# Fitting a nanobody to Arabidopsis At3g17800

An isoleucine on a target strand lies within reach of several nanobody side chains, beside a patch of helices. The target is the chloroplastic UV-B-induced protein At3g17800 of *Arabidopsis thaliana*. Every structure here, like every gain, loss or tie, is computed rather than measured.

Target: ASSASNDASSGSSPKPIAPLQLQSPAGQFLSQILVSHPHLVPAAVEQQLEQLQTDRDSQGQNKDSASVPGTDIVLYRRIAELKENERRRTLEEILYALVVQKFMEANVSLVPSVSPSSDPSGRVDTWPTKVEKLERLHSPEMYEMIHNHLALILGSRMGDLNSVAQISKLRVGQVYAASVMYGYFLKRVDQRFQLEKTMKILPGGSDESKTSVEQAEGTATYQAAVSSHPEVGAFAGGVSAKGFGSEIKPSRLRSYVMSFDAETLQRYATIRSREAVGIIEKHTEALFGKPEIVITPEGTVDSSKDEQIKISFGGMKRLVLEAVTFGSFLWDVESHVDARYHFVLN

Starting nanobody: EVQLVESGGGLVKPGGSLRLSCAASGFTFSDYAAAWFRQAPGKEREFVSGISSGGSTTYADSVKGRFTISRDNAKNSLYLQMNSLRAEDTAVYYCAAYKLGYLSTYDYWGQGTLVTVSS

In silico complex, binder last:
Amino acid sequence: ASSASNDASSGSSPKPIAPLQLQSPAGQFLSQILVSHPHLVPAAVEQQLEQLQTDRDSQGQNKDSASVPGTDIVLYRRIAELKENERRRTLEEILYALVVQKFMEANVSLVPSVSPSSDPSGRVDTWPTKVEKLERLHSPEMYEMIHNHLALILGSRMGDLNSVAQISKLRVGQVYAASVMYGYFLKRVDQRFQLEKTMKILPGGSDESKTSVEQAEGTATYQAAVSSHPEVGAFAGGVSAKGFGSEIKPSRLRSYVMSFDAETLQRYATIRSREAVGIIEKHTEALFGKPEIVITPEGTVDSSKDEQIKISFGGMKRLVLEAVTFGSFLWDVESHVDARYHFVLN
Amino acid sequence: EVQLVESGGGLVKPGGSLRLSCAASGFTFSDYAAAWFRQAPGKEREFVSGISSGGSTTYADSVKGRFTISRDNAKNSLYLQMNSLRAEDTAVYYCAAYKLGYLSTYDYWGQGTLVTVSS
Repeated sequence: ASSASNDASSGSSPKPIAPLQLQSPAGQFLSQILVSHPHLVPAAVEQQLEQLQTDRDSQGQNKDSASVPGTDIVLYRRIAELKENERRRTLEEILYALVVQKFMEANVSLVPSVSPSSDPSGRVDTWPTKVEKLERLHSPEMYEMIHNHLALILGSRMGDLNSVAQISKLRVGQVYAASVMYGYFLKRVDQRFQLEKTMKILPGGSDESKTSVEQAEGTATYQAAVSSHPEVGAFAGGVSAKGFGSEIKPSRLRSYVMSFDAETLQRYATIRSREAVGIIEKHTEALFGKPEIVITPEGTVDSSKDEQIKISFGGMKRLVLEAVTFGSFLWDVESHVDARYHFVLN
Repeated sequence: EVQLVESGGGLVKPGGSLRLSCAASGFTFSDYAAAWFRQAPGKEREFVSGISSGGSTTYADSVKGRFTISRDNAKNSLYLQMNSLRAEDTAVYYCAAYKLGYLSTYDYWGQGTLVTVSS
């Protein structure tokens, strides 16, 4: 007999389990399984990936048929394009369902939206601010880097999480998306670090001025990672160098990353698949809405109707930790799916 | 495959009119802001007109009152109605589409269509 009675919720409509609503037939199917039997999602995904592979193989055979005299090559090509777009969307939604399933396994609820509520305070952050589950999901070395990321974003307010700021919703969304990318990068690096640590082949050495050198290395390594994600730096742009330096701590993973050449660092900072990039954008849009844009008379794109939101620093910390965790899970999920389907990588 | 294909360019006398079209394919055009740029020989590319995804329009000062930008999202098409044409309007006209995402600005460009205004 199952323990189905663990669902103690009663009397209200359930909140969505994730902000992005899946629209493909596979995505809608996986969404139902996520709600009813989340432990079955990996098996359902394997079935969907087999179907995708079968469909791809069939399309290869149709290309051979298109070379037969009398075939409408224009119509055939358009059908193939539609099928390819459907496959891409389906693969994106498989990645998303697997990330959502990882959050469910961790007993962490995703924030469903970032919008003004009927809450009397007017704040958007009505979600719990307790973050211990999110913090525990990462290795100690990865968490050292996450802590420094939070220090850069929150600055001196890391000690005053009840403070409330009024800030651009677009800017918060940009920090969220950059934090997803940073979590993806960190997980990728951490997996390599943990393997080399276990095998005792880490780069190393003693340094008598280690605290001072590690502080400088941490700042330089973080700035290199942030320059591929300028939204993080821009969010913290009002934070003084004093606040930056006082909150940044030495980190073993940072020292390890300093051993990378620029080509390796750039490769690790790049999201491997278009589908993963697409999911970051769609997930962030589901949380924060589509940005409104204006094309200026100079021909540049600008955001002219950006909504202001009221959010506590504790709420902001919760969002950033969720974003980093999302990126970390996305790396694992993308690698798992790629091993089975071999989609086009960046 | 993503494409923006301009058409409607040609030779026209000063004071005349011309309508440029841009056909978009391979992406969800309705999510994008769109614009016309132009480049005369030996000059830098300059902004002509833009239209947001919601339909708000912007014009360079040099074309205000003479040019009208519009879009038809059902046909994935962008248009530029050019009236009261002058010799200085002679240029290659480019269609562009822009989307502001949370990770990047995404843009696509066409190959251009030549407009020549001469007597």

Numbering is sequential along each chain, so residues cited up to 108 are the binder's and higher ones the target's. Each mutant is built from and compared with the parent, the best design so far.

## G50A+Y108S

G50 in CDR2 grazes target I295, while Y108 has no steady contact. What does this pair of substitutions do?

Result: Predicted binding is essentially unchanged, and the parent stays. A50 rests against I295 and Y102 gains a hydrogen bond to the F288 backbone, but T58 loses its bond to the I295 backbone. These changes may cancel.

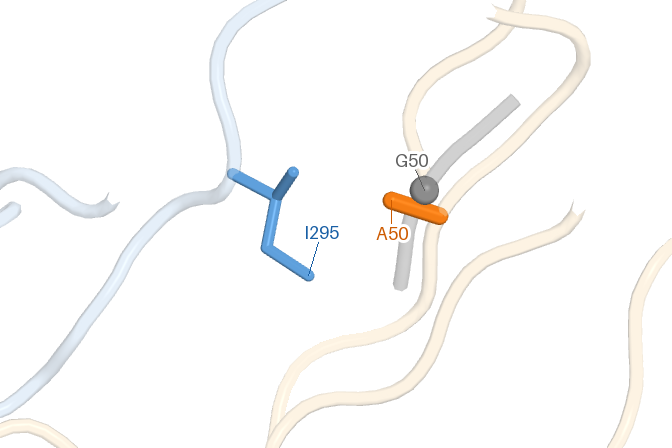
G50A beside target I295, with the old side chain gray, the new one orange and the target blue. Each close-up shows one of several predicted models, with close polar atoms joined by dashes; a bond that most other predictions lack is treated as absent in the text.

## T58Y+L100V+Y102Q+T105D

T58 bonds to the I295 backbone, L100 touches L170, P291 and I293, and T105 brushes V301. Y102 nestles among helix residues including L170, Q174 and F288. What follows from replacing all four?

Result: The modelled interaction gets far weaker, and the mutant is dropped. No reliable binding pose emerges. Losing the Y102 ring is a plausible cause, though no substitution is isolated.

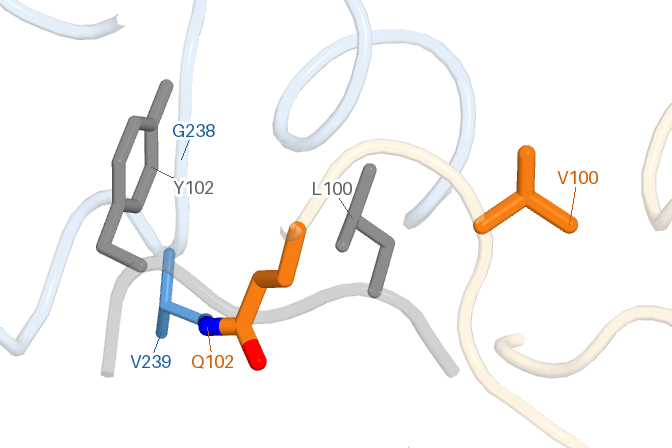
Y102Q+L100V near target G238 and V239, with the old binder laid onto the new pose.

## A33T+A35R+S52T+K99R+Y108H

A33 contacts I293 and I295, A35 skims I295, and S52 skims I293. K99 pairs with E285, and Y108 has no steady partner. How does this mutant compare?

Result: It is predicted to strengthen binding and becomes the parent. R35 hydrogen-bonds to the G299 backbone, T33 and T52 meet I295, and R99 keeps the salt bridge. Fuller coverage of the strands probably helps, but the credit belongs to the set.

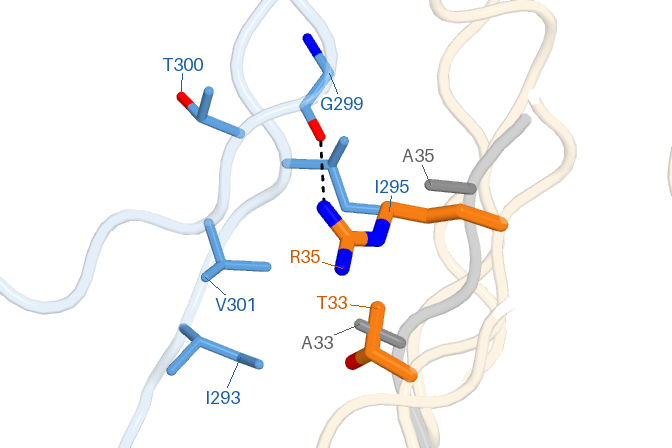
A33T+A35R with target I293, I295, G299, T300 and V301.

## T33A+A34M+G50A

T33 leans on I295, G50 just reaches it, and A34 makes no lasting contact. Which way does the prediction move?

Result: The substitutions are predicted to destabilize the complex slightly and are not kept. A50 and R35 gain packing against I295, but A33 and T52 lose it. R35 also gives up its G299 bond, which may contribute.

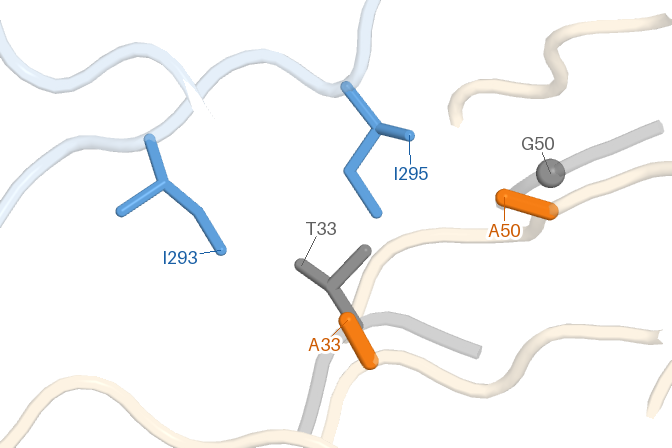
T33A+G50A beside target I293 and I295.

## T33A+L100I

T33 touches I295, and L100 sits against L170, P291 and I293. What happens when one shrinks and the other changes its branching?

Result: The modelled interaction holds about level, so the parent remains. I100 loses L170, and Y106 loses its hydrogen bond to E281. A new salt bridge from R99 to E281 may compensate.

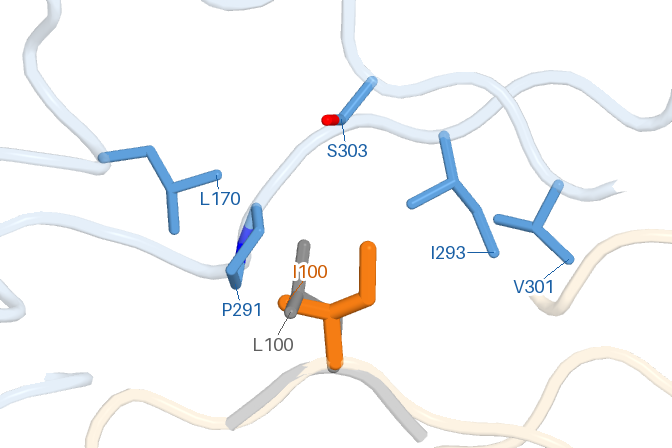
L100I among target L170, P291, I293, V301 and S303.

## T33A+A97T+T105Y

Of these residues, only T33 steadily contacts the target, at I295. Does the combination matter?

Result: Little changes in predicted binding, and the parent is retained. Neither T97 nor Y105 finds a partner. Added packing at I295 and P297 may offset contacts that L103 and Y106 lose with E281.

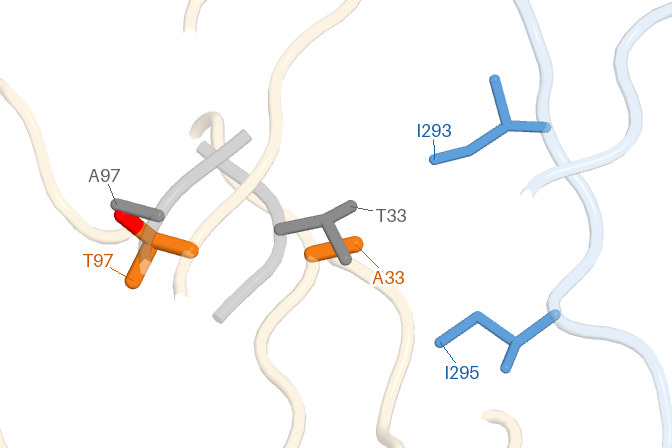
T33A+A97T with target I293 and I295.

## T33A+R35L+A97T+G101T

T33 meets I295, R35 bonds to the G299 backbone, A97 has no steady contact, and G101 grazes E281. What is the net effect?

Result: This set is predicted to boost binding slightly and is carried forward. L35 trades the G299 bond for packing against I295. T101 hydrogen-bonds to E281, while Y102 and L103 lose their backbone bonds to it. Since T33A+A97T brought no gain alongside T105Y, positions 35 and 101 are the likelier contributors.

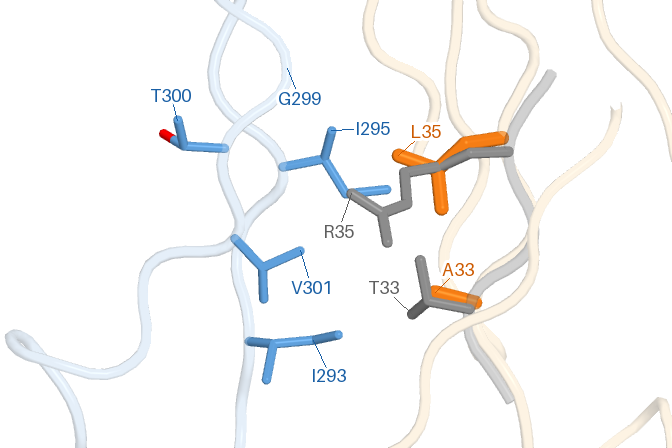
R35L+T33A with target I293, I295, G299, T300 and V301.

## G50F+I51P+T52W

In CDR2, G50 and I51 lightly touch I295, and T52 rests against it. How do two aromatics and a proline fare here?

Result: They are predicted to diminish binding greatly, and the parent stands. F50 reaches I295 and W52 meets V294, but T58 loses both its packing and its hydrogen bond with I295. The added bulk or proline's rigid backbone may distort CDR2.

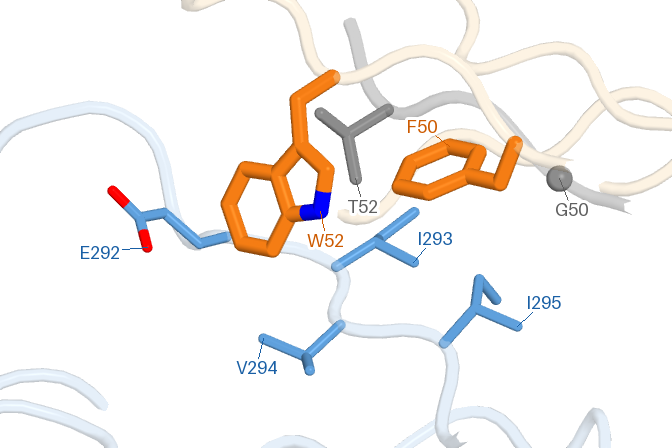
T52W+G50F along target E292, I293, V294 and I295.

## L35Y+I51L+T101V+Y102K+Y106R

L35 contacts I295, which I51 brushes. T101 and Y106 hydrogen-bond to E281, and Y102 lies among the helices. What comes of changing them together?

Result: The complex is predicted to be strongly destabilized, so the mutant is discarded. The nanobody adopts a different pose, with K102 against S227, S228 and H229, and neither V101 nor R106 bonds to E281. Removing the Y102 ring again coincides with a disrupted pose, suggesting an anchoring role.

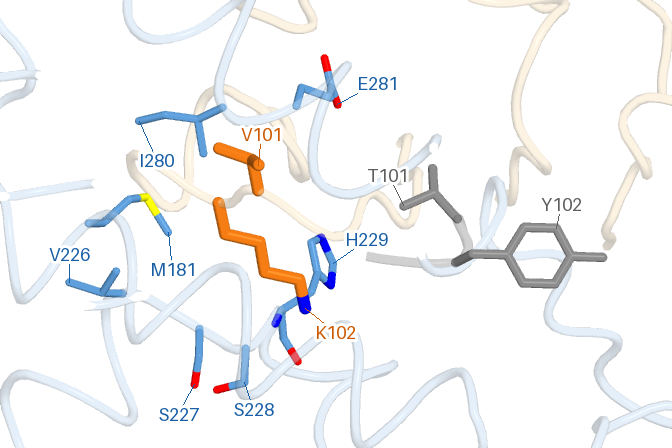
Y102K+T101V near target M181, S227, S228, H229, I280 and E281, with the old binder laid onto the new pose.

## L35R+S104R+T105Q+Y106F+D107E

L35 lies against I295 and Y106 bonds to E281, while the other three lack steady contacts. Where does this mutant land?

Result: The modelled interaction gets slightly stronger, making this the parent. R35 both touches I295 and bonds to the G299 backbone. F106 lacks the hydroxyl that bonded to E281, but R104 forms a salt bridge there. Either arginine could contribute to the gain.

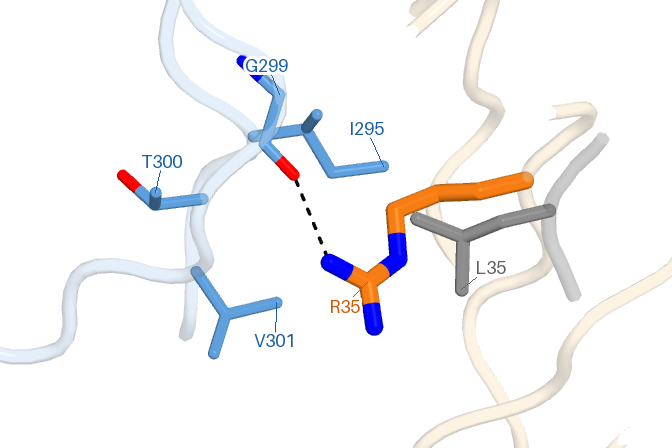
L35R with target I295, G299, T300 and V301.

## R35V

R35 spans I295 and the G299 backbone. What does valine do in its place?

Result: This substitution alone is predicted to weaken binding sharply, so arginine stays. V35 still touches I295 but cannot bond to G299. The D31 salt bridge to K290 and the T52 contact with I295 also vanish. Because leucine was acceptable in an earlier combination, valine's short, branched shape may matter as well as the missing bond.

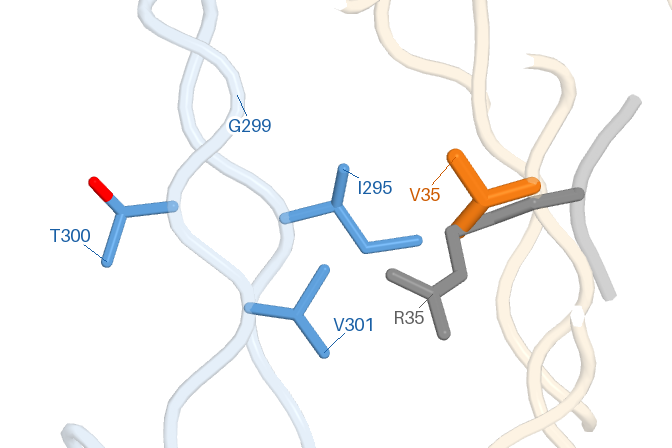
R35V with target I295, G299, T300 and V301.

## Q105E+F106Y+E107D

F106 only skims E281, and Q105 and E107 have no steady partners. How does the interface respond?

Result: Predicted binding stays about the same, and the parent is kept. Y106 regains its hydrogen bond to E281 as R104 loses its salt bridge, apparently an even exchange.

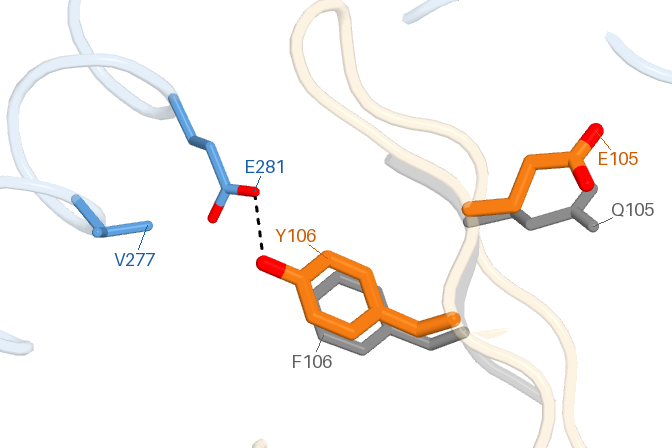
F106Y+Q105E near target V277 and E281.

## F106Y+H108V

F106 again starts in faint contact with E281, while H108 has no lasting contact. What does this pairing do?

Result: The predicted stability of the complex hardly shifts, leaving the parent in place. Once more Y106 bonds to E281 and R104 lets go, suggesting that they are alternative partners for this carboxylate.

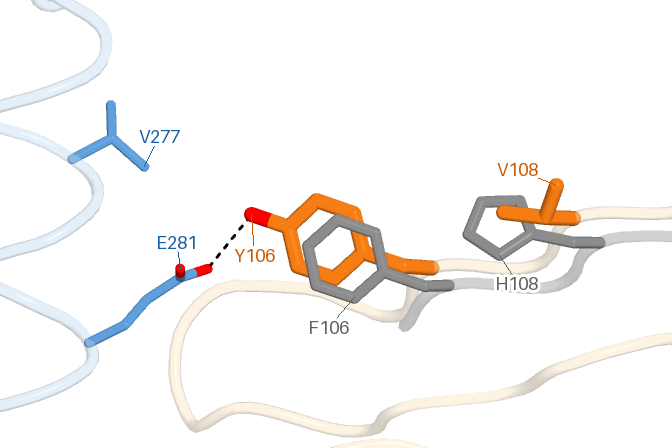
F106Y+H108V near target V277 and E281.

## D31Y

D31 in CDR1 forms a salt bridge with K290 on a target loop. What happens when a ring replaces the charge?

Result: The modelled interaction is about as strong as before, and D31 stays. Y31 lies against K290, L100 exchanges L170 for F235, and R104 gains contact with E231. These contacts may make up for the salt bridge.

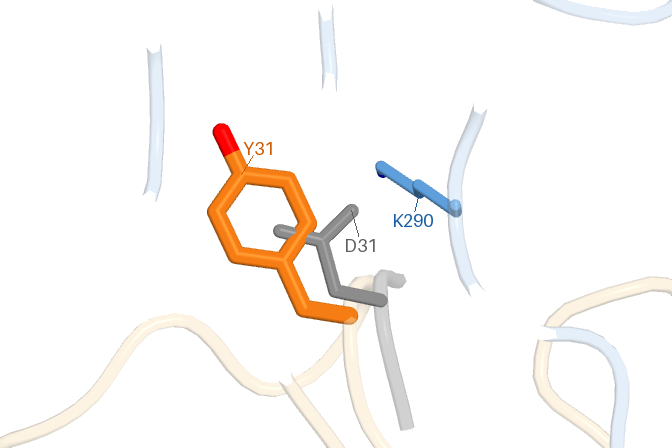
D31Y beside target K290.

## What this target wants

The best design comes from L35R+S104R+T105Q+Y106F+D107E and also carries S52T, A97T, K99R, G101T and Y108H. It is predicted to bind far more strongly than the start, with a confidently modelled interface.

Final nanobody: EVQLVESGGGLVKPGGSLRLSCAASGFTFSDYAARWFRQAPGKEREFVSGITSGGSTTYADSVKGRFTISRDNAKNSLYLQMNSLRAEDTAVYYCATYRLTYLRQFEHWGQGTLVTVSS

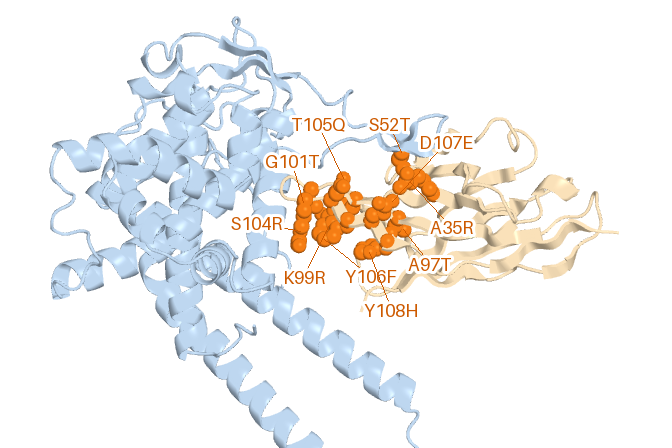
The final complex, with the target pale blue, the binder pale orange and side chains that differ from the start as orange spheres.

At the target's strands, the predictions favor surrounding I295 with binder F47, T52, T58 and a long side chain at 35, preferably arginine, which also reaches the G299 backbone. At the helices, they favor an aromatic Y102 with hydrophobic L100 and L103 nearby. They also favor a positive residue at 99 for target E285, and hydrogen-bond donors for E281: T101 with either R104 or Y106.

Binder positions 31, 105 and 108 appear tolerant. The predictions argue against valine at 35 and, on evidence from combined substitutions only, against replacing Y102 with a flexible polar residue or loading positions 50 to 52 with large rings and proline.